Interviewer: The target is the medium/long-chain acyl-CoA thioesterase YigI, from Enterobacterales.

Target sequence: MSATLLTPEAALQLVGEIFVYHMPFNRALGLELERYEKEYAQLAFNNQPTLVGNWAQSILHGGAIASALDVAAGLVCVGSTLTRHDSITEEELRQRLSRMGTIDLRVDYLRPGRGQRFTASSTLLRAGNKVAVARVELHNEEQVYIASATATYMVG

Starting minibinder: DYDEDDLKDLKDLLDDMKDYAKSLKGRKREFFRRVFRRMLKDGGKVSFREHYSDLKALLNFFRKYFQ

Computed backbone of the complex, before any changes:
């Protein structure tokens, strides 16, 4: 069959790779995909000069924080649609990827983004046919709770 | 067990994937090879036919949408 099916597992793996290791902005953040599961995603990244907002203190820019949280939320939201049911074609996967996007991201900045390595973790809160909702948190290497967000994502 | 036709189909697919990788440049080639290697590594979680289909769908996805 030339119109071939991807298993849910393969679709999830491909999406994780695209989001984290292909998309230019996400690559520029230096994101690494640590876990990607049906209702959970976890990214990590190291501090680096291009991510610093407070140039005197090596504190993460608020935009870098929001961006990492947004990627983690998108992963778990899109992933929920890929692991729910049957295999999909590569064309259907492309169509879903082309239509997905952040609807809303509300970030609470709880503490300065201080540290050398950060982990953004997302948990699925609700999965609908067209919209999914996730909770996302950012911690540093000492488990300091830096930021949280609720994100609404277009998935259909 | 899969038969000799199945093995030939897989070999042909792997050859096609290697040829496709040679047609890519720089970061696109690196990314394709990374995805290919990781999908091969995880193939033990599904049947041979599902694994073959996943690899073929991967190649088709890249050919159609990463150009």
């Amino acid at each position: 069959m030339s119109a071939t099916l991807l298993t849910p597992e393969a679709a999830l793996q491909l999406v994780g790779e695209i989001f984290v290791y292909h998309m230019p902005f996400n690559r520029a953040l230096g994101l690494e995909l640590e876990r990607y599961e049906k209702e959970y995603a976890q990214l990590a990244f190291n501090n680096q000069p291009t991510l610093v907002g407070n140039w005197a203190q090596s504190i993460l820019h608020g935009g870098a924080i929001a961006s990492a949280l947004d990627v983690a939320a998108g992963l778990v939201c899109v992933g929920s649609t890929l692991t729910r049911h049957d295999s999909i074609t590569e064309e259907e996967l492309r169509q879903r990827l082309s239509r997905m996007g952040t609807i809303d991201l509300r970030v609470d900045y709880l503490r300065p983004g201080r540290g050398q390595r950060f982990t953004a973790s997302s948990t699925l809160l609700r999965a609908g046919n067209k919209v999914a909702v996730a909770r996302v948190e950012l911690h540093n290497e000492e488990q300091v709770y830096i930021a949280s967000a609720t994100a609404t994502y277009m998935v259909g | 067990d899969y038969d000799e036709d199945d093995l030939k189909d897989l070999k042909d697919l792997l050859d096609d994937m290697k040829d496709y990788a040679k047609s890519l440049k720089g970061r696109k080639r690196e990314f394709f090879r990374r995805v290919f290697r990781r999908m091969l590594k995880d193939g033990g979680k599904v049947s041979f036919r599902e694994h073959y289909s996943d690899l073929k769908a991967l190649l088709n996805f890249f050919r159609k949408y990463f150009q």

Designer: Every structure and binding outcome here is computed, not measured.

Interviewer: The first round is F31Y. The binder's Phe31 rests against the target's Glu17, Ile18, Tyr21 and His22. What happens?

Designer: It is a much poorer predicted binder, with no reliable placement on the target. Perhaps the added hydroxyl has no room. Phe31 stays.

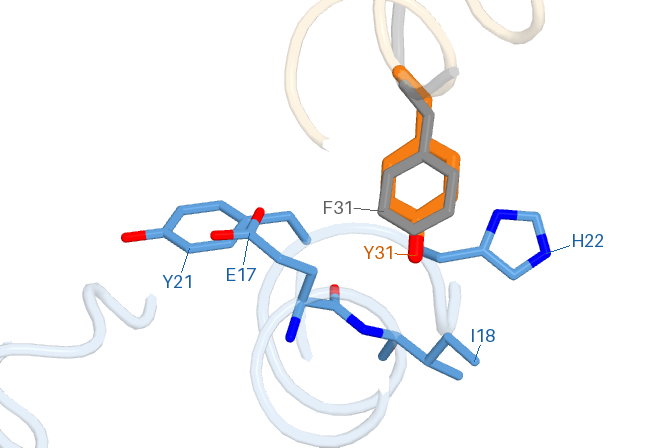
F31Y beside target Glu17, Ile18, Tyr21 and His22, with the old side chain gray, the new one orange and target residues blue. In every panel, a dashed line is a polar contact in that particular model; the description keeps to bonds found in a majority of the models.

Interviewer: And D54N? Asp54 hydrogen-bonds to target Thr7, backbone included, and touches Ala10.

Designer: That gives a better predicted binder, now the best design so far. Asn54 keeps those contacts and adds target Leu6. A neutral amide may be easier to bury here than a charge.

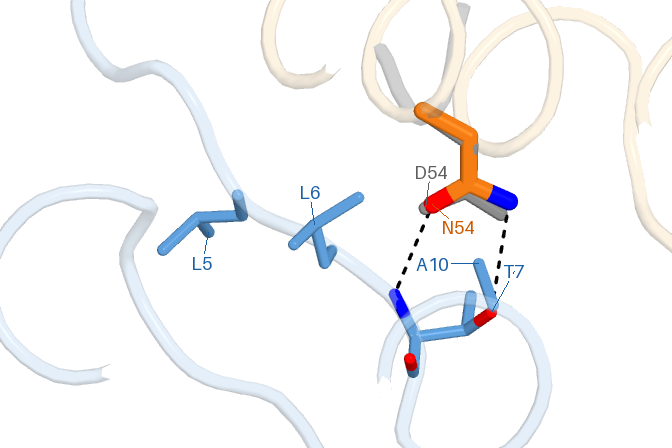
D54N beside target Leu6, Thr7 and Ala10.

Interviewer: Next is D3S+R27Y+D42M+Y65L. Binder Arg27 lies against the target's own Arg27, Asp42 grazes its Gln13, and Tyr65 meets its Glu91 and Arg94. Asp3 has no lasting contact.

Designer: This is a better predicted binder, and all four carry forward. Tyr27 hydrogen-bonds to target His22 and the Tyr21 backbone, Met42 covers target Glu9 and Ala10, and Leu65 reaches His22. Relieving charge repulsion may help, though no substitution is isolated.

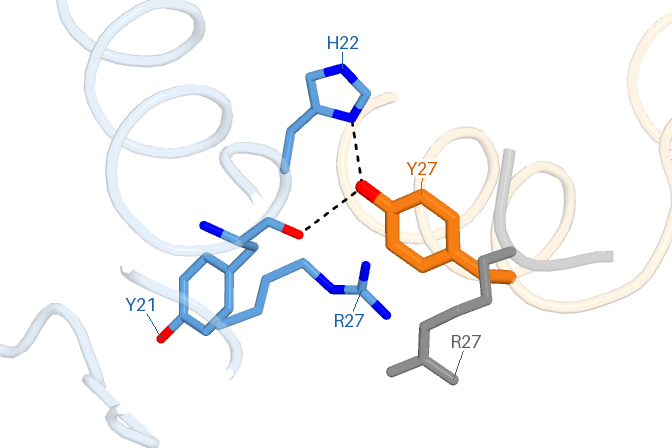
R27Y beside target Tyr21, His22 and Arg27.

Interviewer: What about D6R+V35Q+N54E? Asp6 has no steady partner, Val35 touches target Glu17, and Asn54 bonds to target Thr7.

Designer: The result is a far poorer predicted binder, without a convincing pose. Longer polar side chains may not fit at 35 or 54.

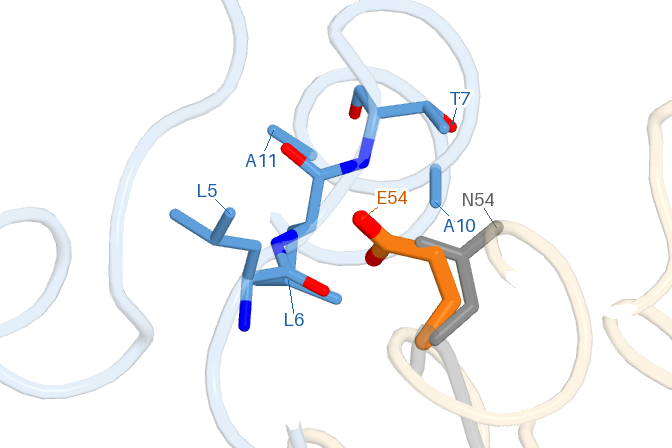
N54E beside target Leu6, Thr7 and Ala10.

Interviewer: And M42T+K56L+N60Y+F61K? Met42 touches target Glu9 and Ala10, Lys56 nothing consistently, and Asn60 target Glu90. Phe61 sits among the target's Leu14, Ile18, Glu90 and Arg94.

Designer: It is a much poorer predicted binder whose position is uncertain. I suspect the charge at Phe61's largely hydrophobic site, but the other substitutions could contribute.

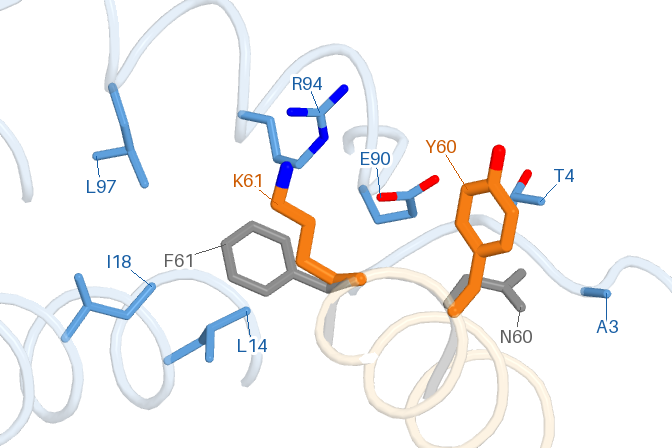
F61K and N60Y beside target Leu14, Ile18, Glu90 and Arg94.

Interviewer: Then Y27D+R34N+M39W? Tyr27 bonds to target Tyr21 and His22, Arg34 forms a salt bridge with target Glu17, and Met39 touches target Ala10.

Designer: A far poorer predicted binder results. Trp39 spreads across target Leu6, Ala10, Gln13 and Leu14, but the hydrogen bonds from 27 and the bridge from 34 vanish. Those losses may outweigh the extra packing.

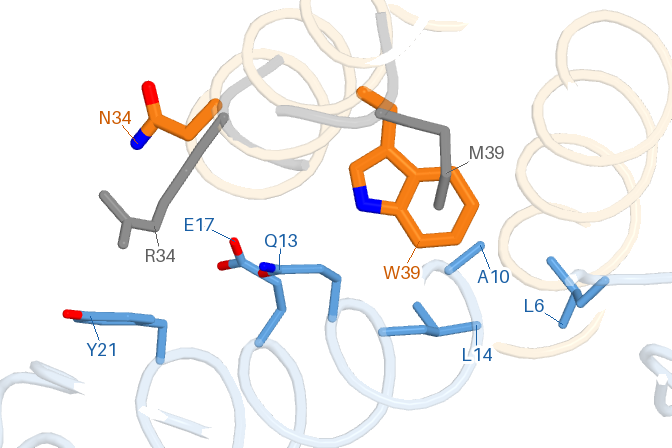
M39W and R34N beside target Ala10, Leu14, Glu17 and Tyr21.

Interviewer: What does V35H do alone? Val35, on the binder's second helix, leans on target Glu17.

Designer: It makes a much poorer predicted binder, with no dependable pose. The space probably suits a small nonpolar side chain.

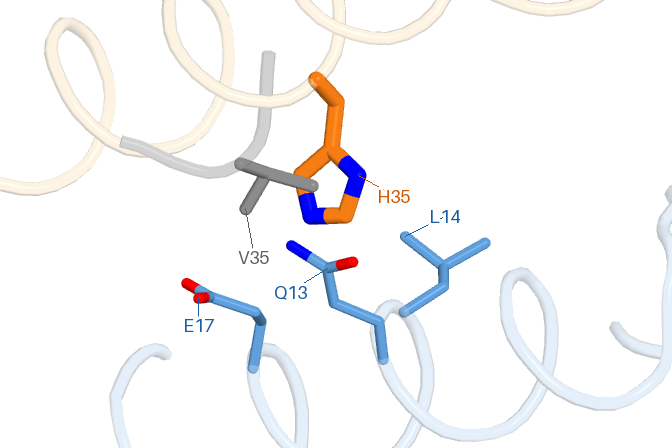
V35H beside target Gln13, Leu14 and Glu17.

Interviewer: How about Y27K+Y52F+S53R? Tyr27 bonds to target Tyr21 and His22, Ser53 bonds to the target's Leu5 backbone, and Tyr52 lacks a steady contact.

Designer: That is a poorer predicted binder. Neither Lys27 nor Phe52 engages the target, and Arg53 only brushes Leu5. The lost hydrogen bonds are a plausible cause.

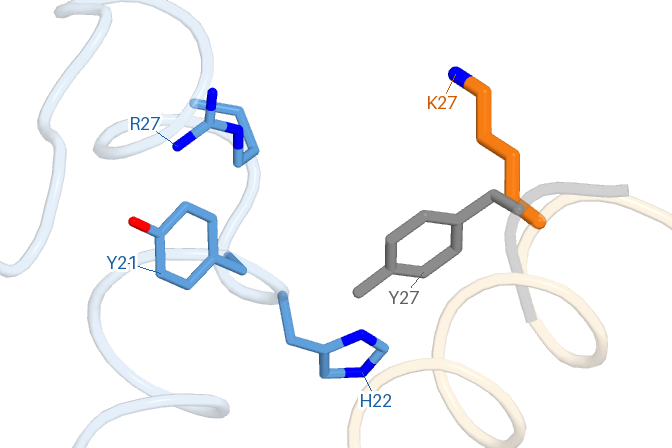
Y27K beside target Tyr21, His22 and Arg27.

Interviewer: The next round is F31L+R38K+M39Y. Phe31 lies against target Glu17, Ile18, Tyr21 and His22, Arg38 engages target Gln13 and Glu17, and Met39 meets target Ala10.

Designer: This is a better predicted binder and becomes the best design so far. Leu31 keeps all those neighbors except Ile18. Lys38 retains the Glu17 salt bridge and hydrogen-bonds to Gln13. Tyr39 touches target Leu6 and bonds to the Ala10 backbone. That mix of packing and polar anchoring may help, though the credit can't be divided.

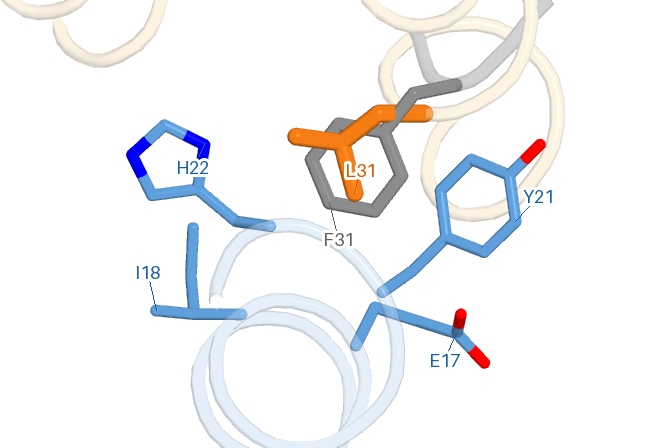
F31L beside target Glu17, Ile18, Tyr21 and His22.

Interviewer: And L31I+Y39M+L65N? Leu31 and Tyr39 have the contacts you just described, and Leu65 touches target His22.

Designer: Together they make a poorer predicted binder. Ile31 keeps the same partners, but Met39 loses Leu6 and the backbone bond, while Asn65 shifts to target Arg94. Either change could matter.

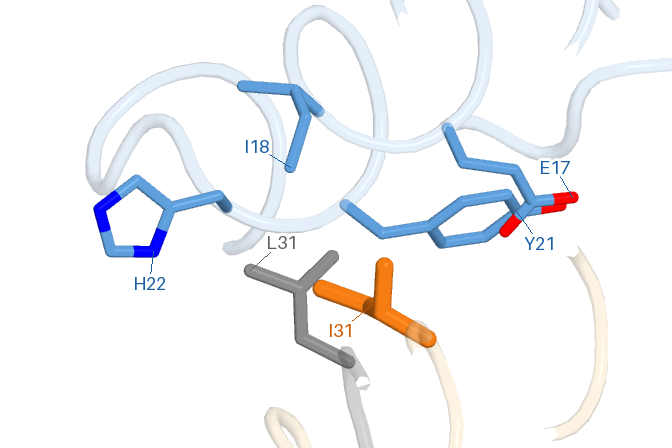
L31I beside target Glu17, Tyr21 and His22.

Interviewer: What about N54S, where Asn54 bonds to target Thr7 and nestles against it and Ala10?

Designer: It is a far poorer predicted binder. Ser54 bonds to the target backbone at Leu5 and Thr7, but loses the packing and the bond to Thr7's side chain. Serine seems too short to do asparagine's whole job.

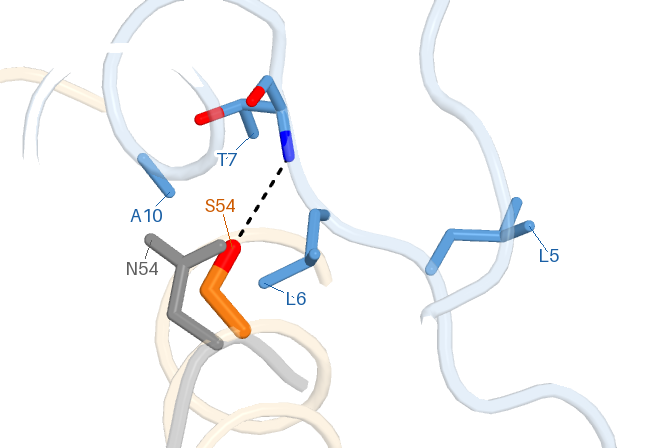
N54S beside target Leu5, Thr7 and Ala10.

Interviewer: And V35W? Val35 now touches target Leu14 as well as Glu17.

Designer: Tryptophan gives a much poorer predicted binder that can't be placed reliably. As with histidine and glutamine here, crowding is a likely explanation.

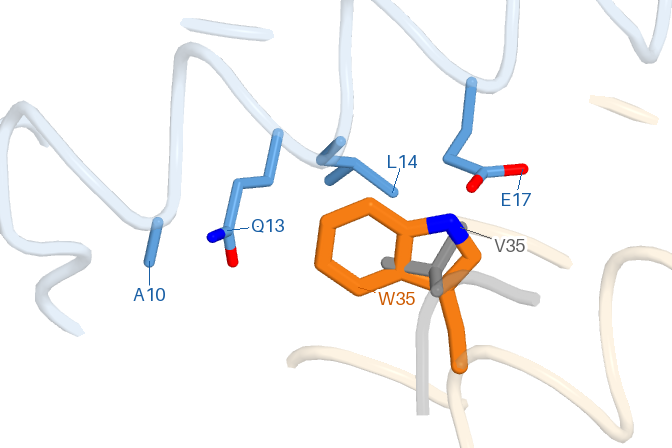
V35W beside target Gln13, Leu14 and Glu17.

Interviewer: Next comes K38Y+M42K+S53I. Lys38 holds target Gln13 and Glu17, Met42 covers target Glu9, Ala10 and Gln13, and Ser53 bonds to target Leu5.

Designer: This is a far poorer predicted binder, with no trustworthy pose. Tyrosine can't form the salt bridge and isoleucine lacks serine's hydroxyl, which may be part of the reason.

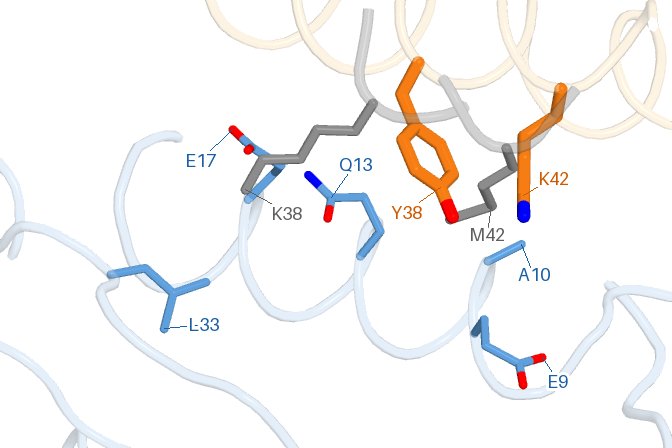
K38Y and M42K beside target Glu9, Ala10, Gln13 and Glu17.

Interviewer: What of R34E+E50D+N54W+K64R? Arg34 and Lys64 pair with target Glu17 and Glu90 respectively, while Glu50 and Asn54 contact target Thr7.

Designer: The combination is a much poorer predicted binder, and its placement is unresolved. Glu34 could repel Glu17, and Trp54 could crowd the Thr7 loop.

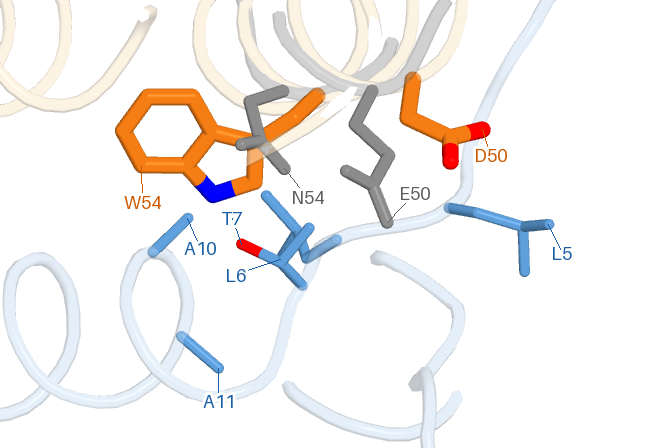
N54W and E50D beside target Leu6, Thr7 and Ala10.

Interviewer: And Y27R+K38R+M42Y+L65T? Tyr27 now rests on target Tyr21 and Arg27, and Leu65 on target His22. Lys38 and Met42 both meet target Gln13.

Designer: That yields a poorer predicted binder. Arg38 keeps the salt bridge, but binder Arg27 faces a like charge again, Tyr42 leaves target Glu9 and Ala10, and Thr65 leaves His22. Repulsion and lost packing may both count.

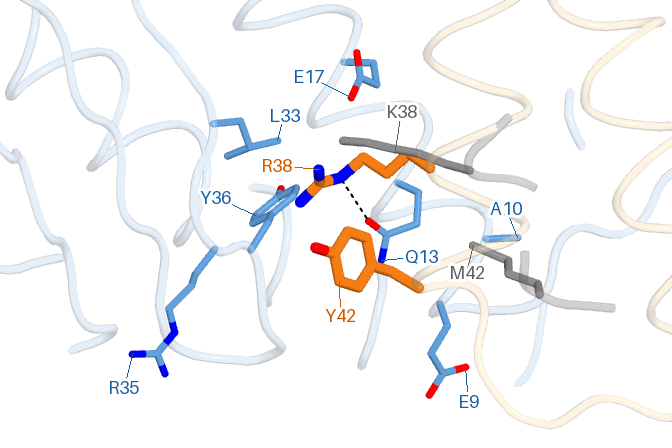
K38R and M42Y beside target Gln13, Glu17 and Leu33.

Interviewer: How does N60K fare? Asn60 only skims target Thr4, Glu90 and Arg94.

Designer: It is about as good a predicted binder, so Asn60 stays. Lys60 settles against Glu90, while binder Phe61 loses target Leu97, possibly offsetting any gain.

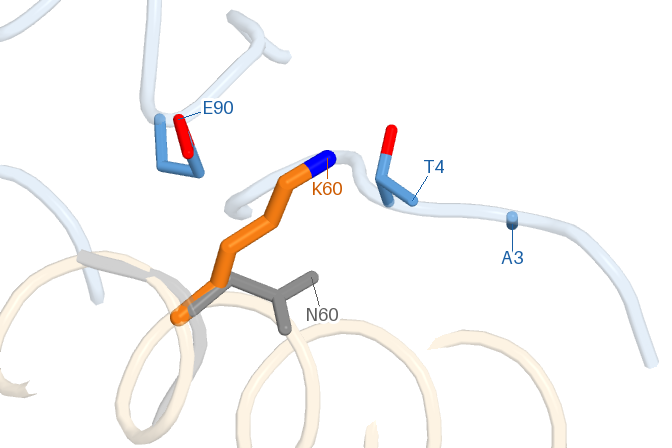
N60K beside target Thr4 and Glu90.

Interviewer: Which design is best overall?

Designer: The one carrying D3S+R27Y+F31L+R38K+M39Y+D42M+D54N+Y65L. It is a far better predicted binder than the start, with a confidently modelled interface.

Final sequence: DYSEDDLKDLKDLLDDMKDYAKSLKGYKRELFRRVFRKYLKMGGKVSFREHYSNLKALLNFFRKLFQ

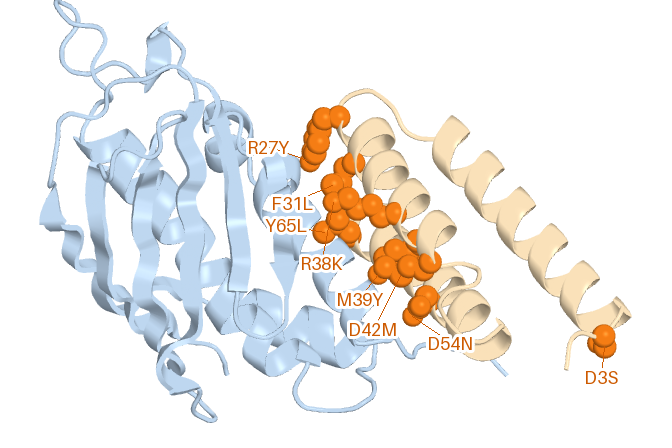
The final complex, with the target pale blue, the binder pale orange and side chains that differ from the start as orange spheres.

Interviewer: So what does this target want from a binder?

Designer: The predictions favor an interface carried by the binder's second and third helices. Single substitutions give the clearest lessons: asparagine at 54 against the target's Thr7 loop, small nonpolar valine at 35, and a nonpolar side chain rather than tyrosine at 31.

Grouped substitutions suggest the rest. Positive charges at 34 and 38 pair with target Glu17. Tyrosine suits 27, beside target Tyr21 and Arg27, and 39, where it reaches the target's Ala10 backbone. Binder Ser53 adds a hydrogen bond, and Met42, Phe61 and Leu65 supply hydrophobic packing.

The predictions argue against bulk at 35 and serine at 54 and, less certainly, against larger residues at 54, an acid at 34 and charges at 27 or 61.